User: The target is a DUF5678 domain-containing protein from Catenulispora.

Target sequence: MITEPLPPLLAAVEHELTRQREEFATRYGMDLDLVAVVDEEAGTVVIAGECLKSWGPRTVLEARISRAGLRSETHAPDMLIVVYPASDQDPA

Starting nanobody, numbered sequentially: QVQLVESGGGLVQAGGSLKVSCAASGRLFSKYILAWFRQAPGKEREFVSGILQDGFTFYADSVKGRFTISRDNTKNTVSLQMDSLKPEDTAVYYCAAESWSYDSSGRKVFDDYWGQGTQVTVSS

Folding the sequences together gives this model.
């Protein structure tokens, strides 16, 4: 059984957060305070930030995560949980 | 204030196509992220598609490949071309815009603008 490794998941999430921060700073003049935290008990990465309460930063981030081949789930208004997808292919 | 007005909704058979449009007042398109959301009866409003000011587009997984968002900066409009429609696409479609700023205390402020919605009904 493959328990999906957390260090590569965290690295993928951090990469997408870096791109997201650059996009919003460059195009909108907005510094996004987003952080990623490993939840070892759940086997997930949690993204947190007040900007996620707004649909703009949240929907762009969700789209970036999906394009990276990952899935995200809403846990709280200021959080996203990121997981590896199920073994089946993602819809296009 | 910014006002958003949707149009183009209607009844269409499954497999068909429909285009909804949103007209915006003011300088909306130079600094805003624009998006379409939808809300089916008994469900929460969900994201459908968005477009950044430079033309970058993004989509919810459920509509990717079937829907196309576009913007016309000369008419201050954003449109959603919906192809290969399914009954589960039935919903009120809302145009949305969001801006960001800092207040005098340096805190981030997010301003949301929403249209009244346009009904799209896809029959079997």
């Amino acid at each position: 059984m493959i328990t999906e490794p957390l260090p590569p998941l965290l690295a993928a999430v951090e990469h997408e957060l870096t791109r997201q921060r650059e996009e919003f700073a460059t195009r909108y003049g907005m510094d996004l305070d987003l952080v990623a935290v490993v939840d070892e008990e759940a086997g997930t990465v949690v993204i947190a930030g007040e900007c996620l309460k707004s649909w703009g930063p949240r929907t762009v981030l969700e789209a970036r995560i999906s394009r990276a081949g990952l899935r995200s789930e809403t846990h709280a208004p200021d959080m996203l949980i990121v997981v590896y997808p199920a073994s089946d292919q993602d819809p296009a | 204030q910014v006002q958003l007005v949707e149009s183009g909704g209607g009844l269409v058979q499954a497999g068909g196509s429909l285009k909804v449009s949103c007209a915006a007042s003011g300088r909306l398109f130079s600094k805003y992220i624009l998006a379409w959301f939808r809300q089916a009866p008994g469900k929460e409003r969900e994201f459908v598609s968005g477009i950044l000011q430079d033309g970058f587009t993004f989509y919810a997984d459920s509509v990717k490949g079937r829907f196309t968002i576009s913007r016309d900066n000369t008419k201050n409009t954003v449109s959603l071309q919906m192809d290969s429609l399914k009954p589960e696409d039935t919903a009120v479609y809302y145009c949305a815009a969001e801006s960001w700023s800092y207040d005098s205390s340096g805190r981030k402020v997010f301003d949301d603008y929403w249209g009244q919605g346009t009904q799209v009904t896809v029959s079997s």

Model: All structures and binding effects described here are computed predictions, not laboratory measurements.

User: What does F110Y+D112E do? In the binder's CDR3, F110 rests against target C51, S54 and P57, and D112 hydrogen-bonds to target W55.

Model: The modelled interaction gets weaker. E112 keeps the hydrogen bond, while Y110 trades target P57 for M30. The added hydroxyl may fit this largely nonpolar patch poorly, though the two mutations are not separated here.

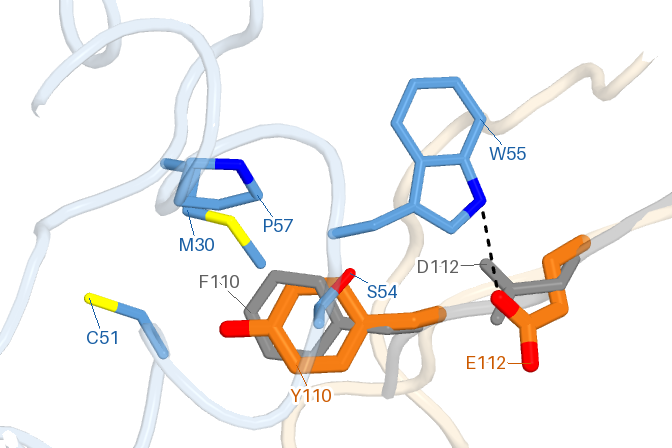
F110Y+D112E beside target M30, C51, S54, W55 and P57, with old side chains gray, new ones orange and target residues blue. The close-ups each come from a single predicted structure, whose polar contacts are dashed; the text counts only contacts that most of the models share.

User: And I33L+E98R? Binder I33, in CDR1, touches target W55 and G56. Binder E98, in CDR3, contacts target S54 and W55 and hydrogen-bonds to the G56 backbone.

Model: The predicted interaction becomes much weaker, with no reliable placement of the binder. Arginine cannot accept a backbone hydrogen bond as glutamate does, a plausible cause, but leucine's different branching could also matter.

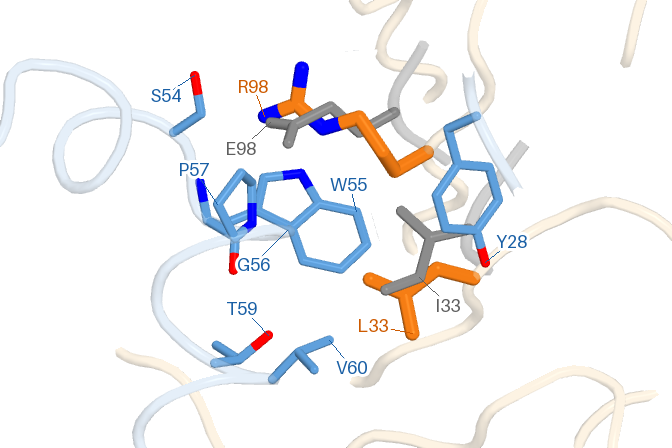
I33L+E98R with target Y28, S54, W55, G56, P57, T59 and V60.

User: What about Y32I+D112E? Binder Y32, in CDR1, only grazes target Y28, and D112 has its bond to target W55.

Model: Modelled binding stays about level. I32 makes no consistent contact, and E112 leans on W55. Since D112E is tolerated here, F110Y is the likelier cause of the earlier loss.

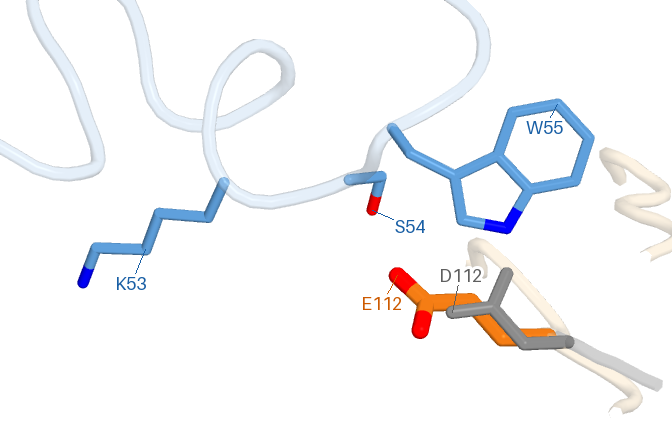
D112E near target K53, S54 and W55.

User: How does K31R+F58E fare? Binder K31, in CDR1, brushes target Y28, while F58, in CDR2, covers target T59, V60 and A63.

Model: It makes the modelled interaction far weaker. R31 remains marginal, E58 loses target V60, and binder W100 loses target F24. Replacing a ring with a charge on this mostly nonpolar helix face is probably costly.

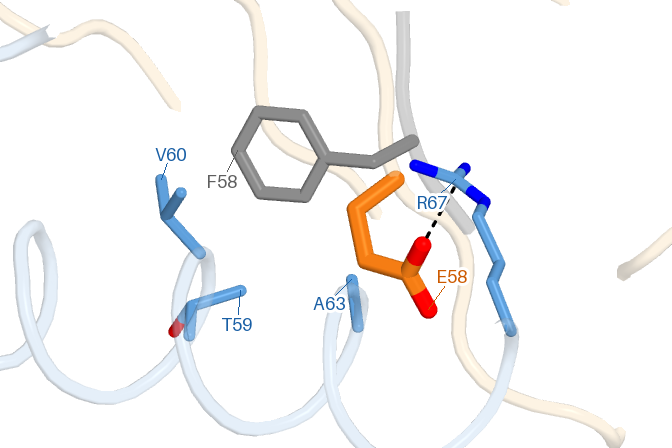
F58E with target T59, V60, A63 and R67.

User: What happens with Y32I+A97T? Binder Y32 skims target Y28, and A97, in CDR3, skims target W55.

Model: Predicted strength hardly changes. T97 stays peripheral, but this time I32 meets target E23, F24 and Y28, and binder Q53 hydrogen-bonds to target R27. Binder D54 loses its salt bridge to R27, and I33 loses target G56, so gains and losses may cancel.

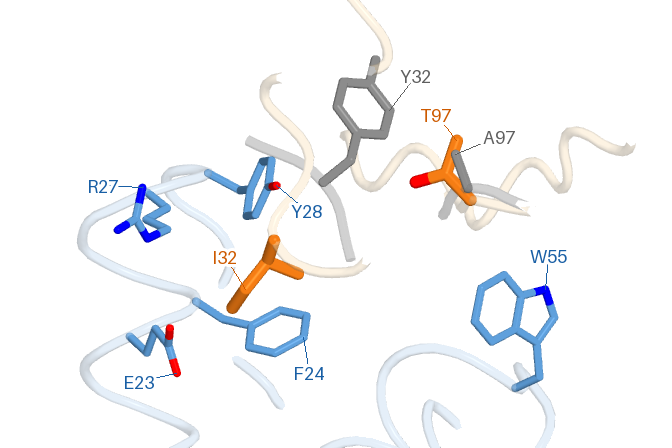
Y32I+A97T near target E23, F24, R27, Y28 and W55, with the old binder overlaid on the new pose.

User: And I33N+L52M? Binder I33 lies against target W55 and G56, and L52, in CDR2, against target V60.

Model: Here the modelled interaction weakens. N33 scarcely reaches W55, and M52 moves from V60 to target F24 and Y28. A polar amide is probably a poor substitute for isoleucine against the tryptophan, although L52M may contribute.

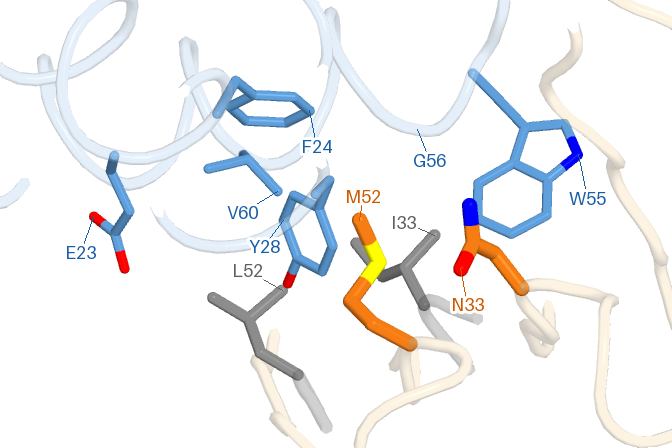
I33N+L52M with target E23, F24, Y28, W55, G56 and V60.

User: What about K31I+L52F, where binder K31 grazes target Y28 and L52 contacts target V60?

Model: The prediction shows little difference. I31 has no lasting contact. F52 keeps V60 and adds target F24 and Y28, but binder W100 loses F24. The larger ring may simply redistribute the packing.

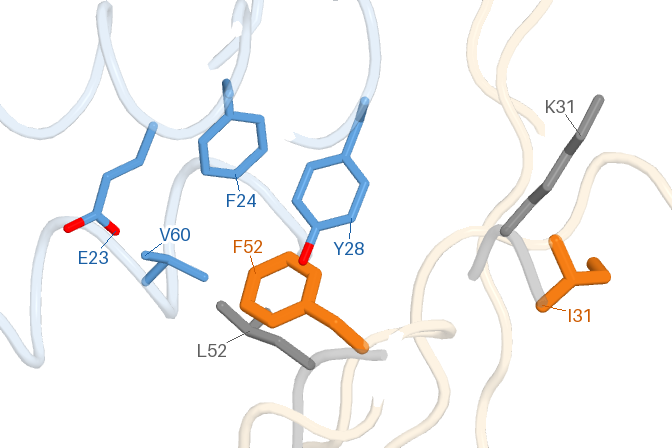
K31I+L52F with target E23, F24, Y28 and V60.

User: What does Y32F+F58Y do? Binder Y32 is at the edge of target Y28, and F58 sits on target T59, V60 and A63.

Model: The modelled interaction gets stronger, and this variant becomes the parent sequence. Y58 retains the ring's contacts and adds a hydrogen bond to T59. F32 stays marginal, while binder Q53 gains contact with Y28. Adding a polar partner without sacrificing packing is a plausible explanation, but neither mutation is tested alone.

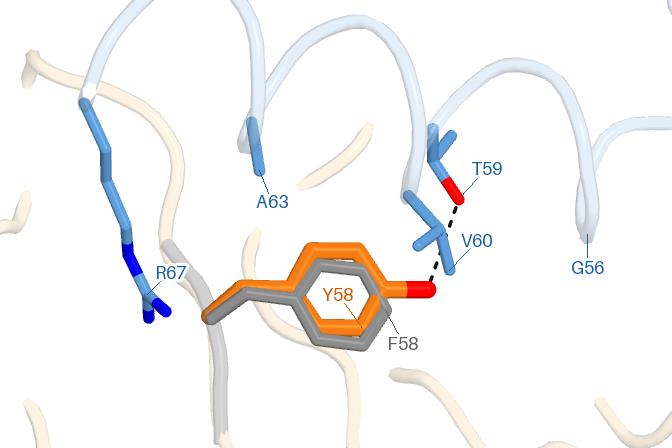
F58Y with target G56, T59, V60, A63 and R67.

User: How about D54E+F56L in CDR2? Binder D54 forms a salt bridge with target R27, and F56 rests on target R67.

Model: Computed binding is essentially unchanged. E54 preserves the salt bridge, L56 switches to R27, and binder L52 gains target Y28. Either acidic side chain seems able to pair with this arginine.

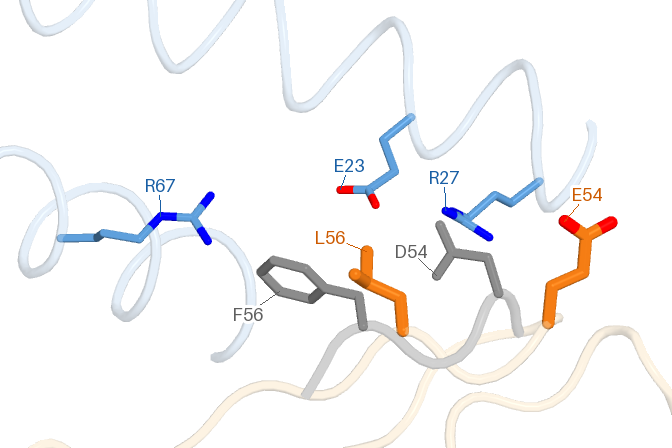
D54E+F56L with target E23, R27 and R67.

User: And L52M+Y58R? Binder L52 now lightly touches target R27, Y28 and V60. Binder Y58 covers target T59, V60 and A63 and bonds to T59.

Model: The modelled interaction is much weaker, and the binder shifts. R58 leaves the helix face for target W55, M52 contacts target F24, Y28 and W55, and binder I33 loses several contacts. As with glutamate, a charge at binder position 58 looks unsuitable, though L52M also appears in an earlier weakened variant.

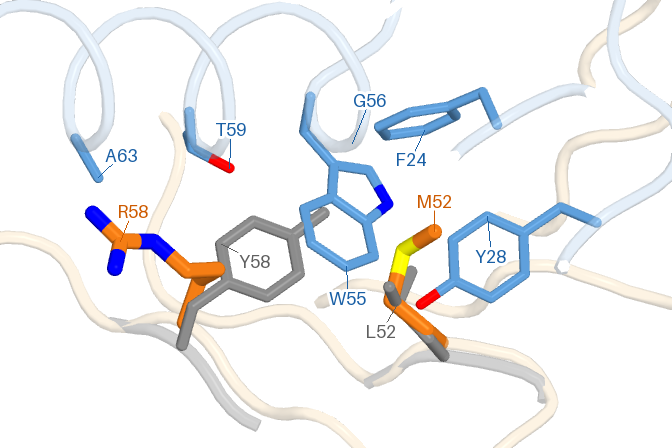
L52M+Y58R near target F24, Y28, W55, G56, T59 and A63, with the old binder overlaid on the new pose.

User: What about F56S+F110W? Binder F56 contacts target R67, and F110 nestles among target M30, C51, S54 and P57.

Model: Predicted binding weakens. S56 has no stable contact, while W110 touches the same four residues. Lost packing on R67 or an awkward fit of the larger ring could be responsible; the contacts cannot settle which.

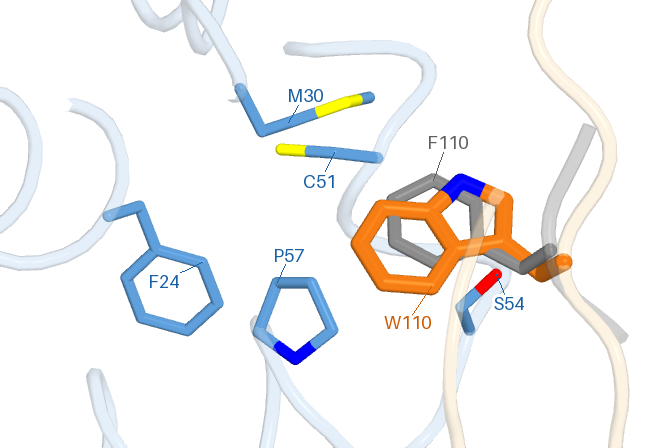
F110W with target F24, M30, C51, S54 and P57.

User: How does I33H+D54N fare? In the parent sequence, binder I33 reaches target F24, Y28, W55 and G56, and D54 pairs with target R27.

Model: The result is a weaker modelled interaction. H33 keeps only W55 and G56, and neutral N54 loses the salt bridge. Binder Q53 and W100 also lose hydrogen bonds to target Y28. Reduced nonpolar packing and lost charge pairing may both matter, despite some new CDR3 contacts.

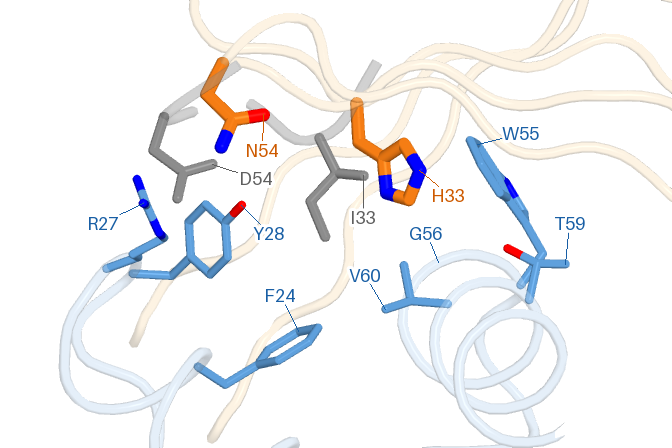
I33H+D54N with target F24, R27, Y28, W55, G56, T59 and V60.

User: And Y58R+F110V? Binder Y58 lies along target T59, V60 and A63, and F110 against target M30, C51, S54 and P57.

Model: Modelled binding drops sharply, and no dependable pose emerges. Two aromatic contacts change at once: arginine brings charge to the helix face again, and valine is probably too small to cover the other patch.

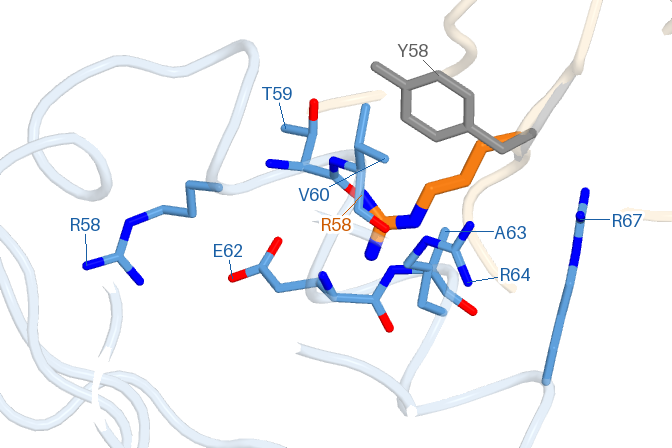
Y58R near target R58, T59, V60, E62, A63, R64 and R67, with the variant overlaid on the parent's pose.

User: What does F29S+K108L do? Binder F29, in CDR1, has no regular target contact. Binder K108, in CDR3, touches target M30 and D31, bonds to the D31 backbone and forms a salt bridge with target D33.

Model: This strengthens the modelled interaction and gives a new parent sequence. S29 stays off the target, and L108 keeps only M30. Binder Y102 gains hydrogen bonds to the target G29 and D31 backbone, while I33 loses target Y28 and F56 loses target R67. Leucine may suit the methionine and let the loop settle differently, but an indirect effect of F29S is possible too.

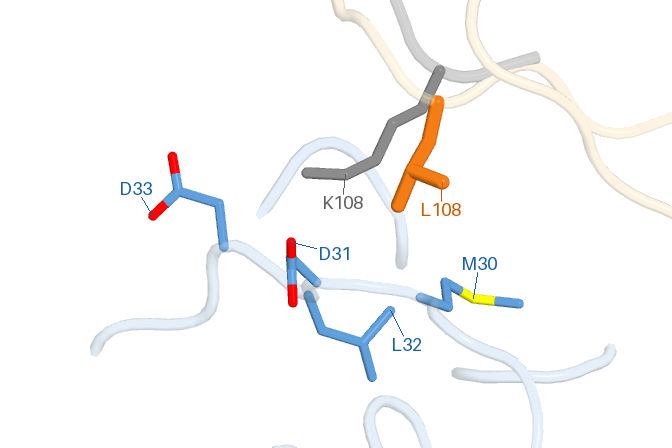
K108L with target M30, D31, L32 and D33.

User: What about L34R+Y102H? Binder L34, in CDR1, hardly touches target W55, and Y102 has those two backbone hydrogen bonds.

Model: The modelled interaction holds roughly steady. R34 remains marginal, and H102 only grazes target G29. Those bonds therefore seem dispensable, which cautions against crediting them for the preceding gain.

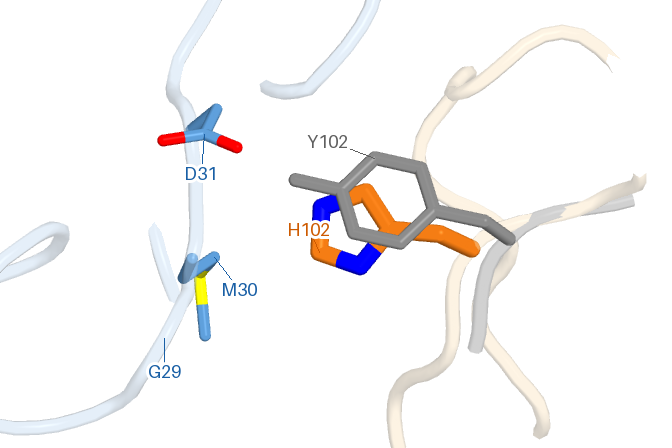
Y102H with target G29, M30 and D31.

User: And F56Y+D111Y? Binder F56 now just brushes target R27, and D111, in CDR3, has no consistent contact.

Model: Predicted binding gets stronger, so both mutations join the parent sequence. Y56 hydrogen-bonds to target R67, while Y111 stays off the target. The new hydroxyl offers the most direct explanation, although D111Y could act through loop shape or overall charge.

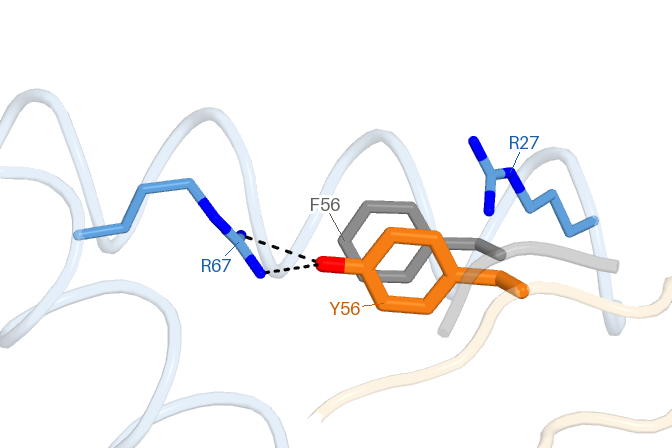
F56Y with target R27 and R67.

User: How does L34M+W100G fare? Binder L34 skims target W55, and W100, in CDR3, lies against target Y28 and M30.

Model: The modelled interaction becomes far weaker. M34 is still peripheral, and G100 scarcely reaches M30. Glycine removes a broad nonpolar surface and may loosen the loop, making it the likelier cause.

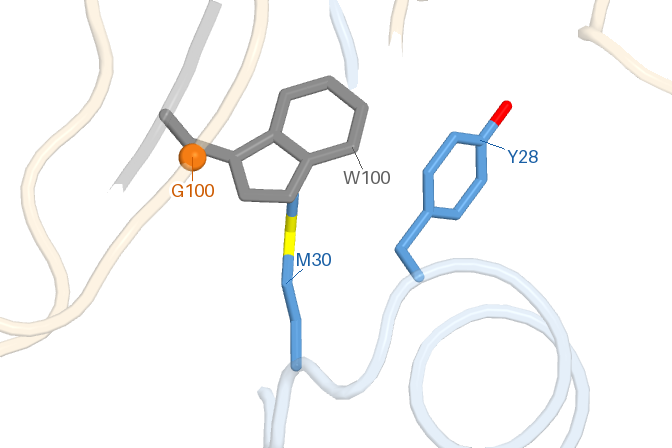
W100G with target Y28 and M30.

User: What about L34N+D112N? Binder L34 and D112 both make only slight contact with target W55 at this point.

Model: Modelled binding weakens. N34 remains marginal, and N112 actually gains a hydrogen bond to W55, so the contacts do not explain the loss.

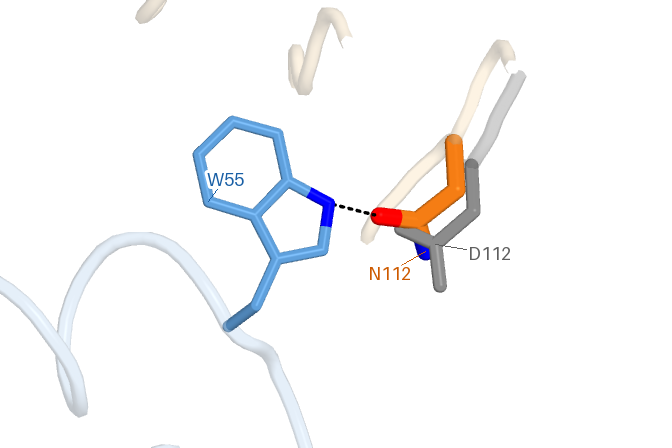
D112N with target W55.

User: Which design is best overall?

Model: The one carrying F29S+Y32F+F56Y+F58Y+K108L+D111Y. Its modelled interaction is much stronger than the starting design's, and its interface is confidently predicted.

Final sequence: QVQLVESGGGLVQAGGSLKVSCAASGRLSSKFILAWFRQAPGKEREFVSGILQDGYTYYADSVKGRFTISRDNTKNTVSLQMDSLKPEDTAVYYCAAESWSYDSSGRLVFYDYWGQGTQVTVSS

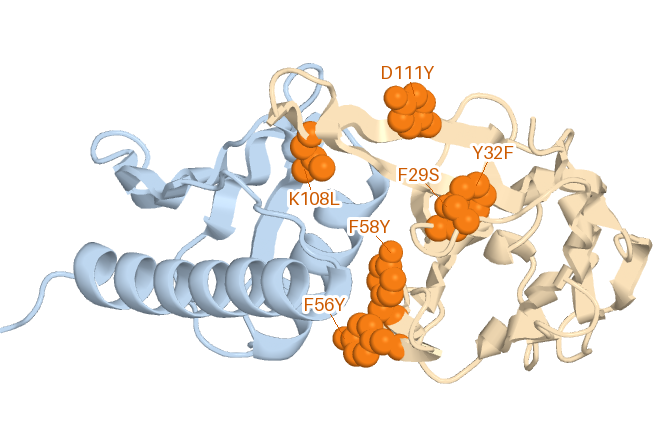
The final complex, with the target pale blue, the binder pale orange and side chains that differ from the start as orange spheres.

User: What does this target want from a binder?

Model: The predictions favor a nonpolar enclosure for target W55, supplied by binder I33, A35, F37, A96 and W114, with binder E98 hydrogen-bonding to the nearby target backbone. They also favor aromatic side chains at three binder positions: Y58 on target T59, V60 and A63; W100 on target Y28 and M30; and F110 on target M30, C51, S54 and P57.

Around these, the favored binder residues are an acid at 54 for target R27, tyrosine at 56 for target R67, and leucine at 108 for target M30. Binder positions 31, 32 and 102 appear more forgiving.

The predictions argue against charge at binder position 58, arginine at 98, glycine at 100, and replacing I33 or F110. Because the mutations come in pairs, these individual preferences remain inferences.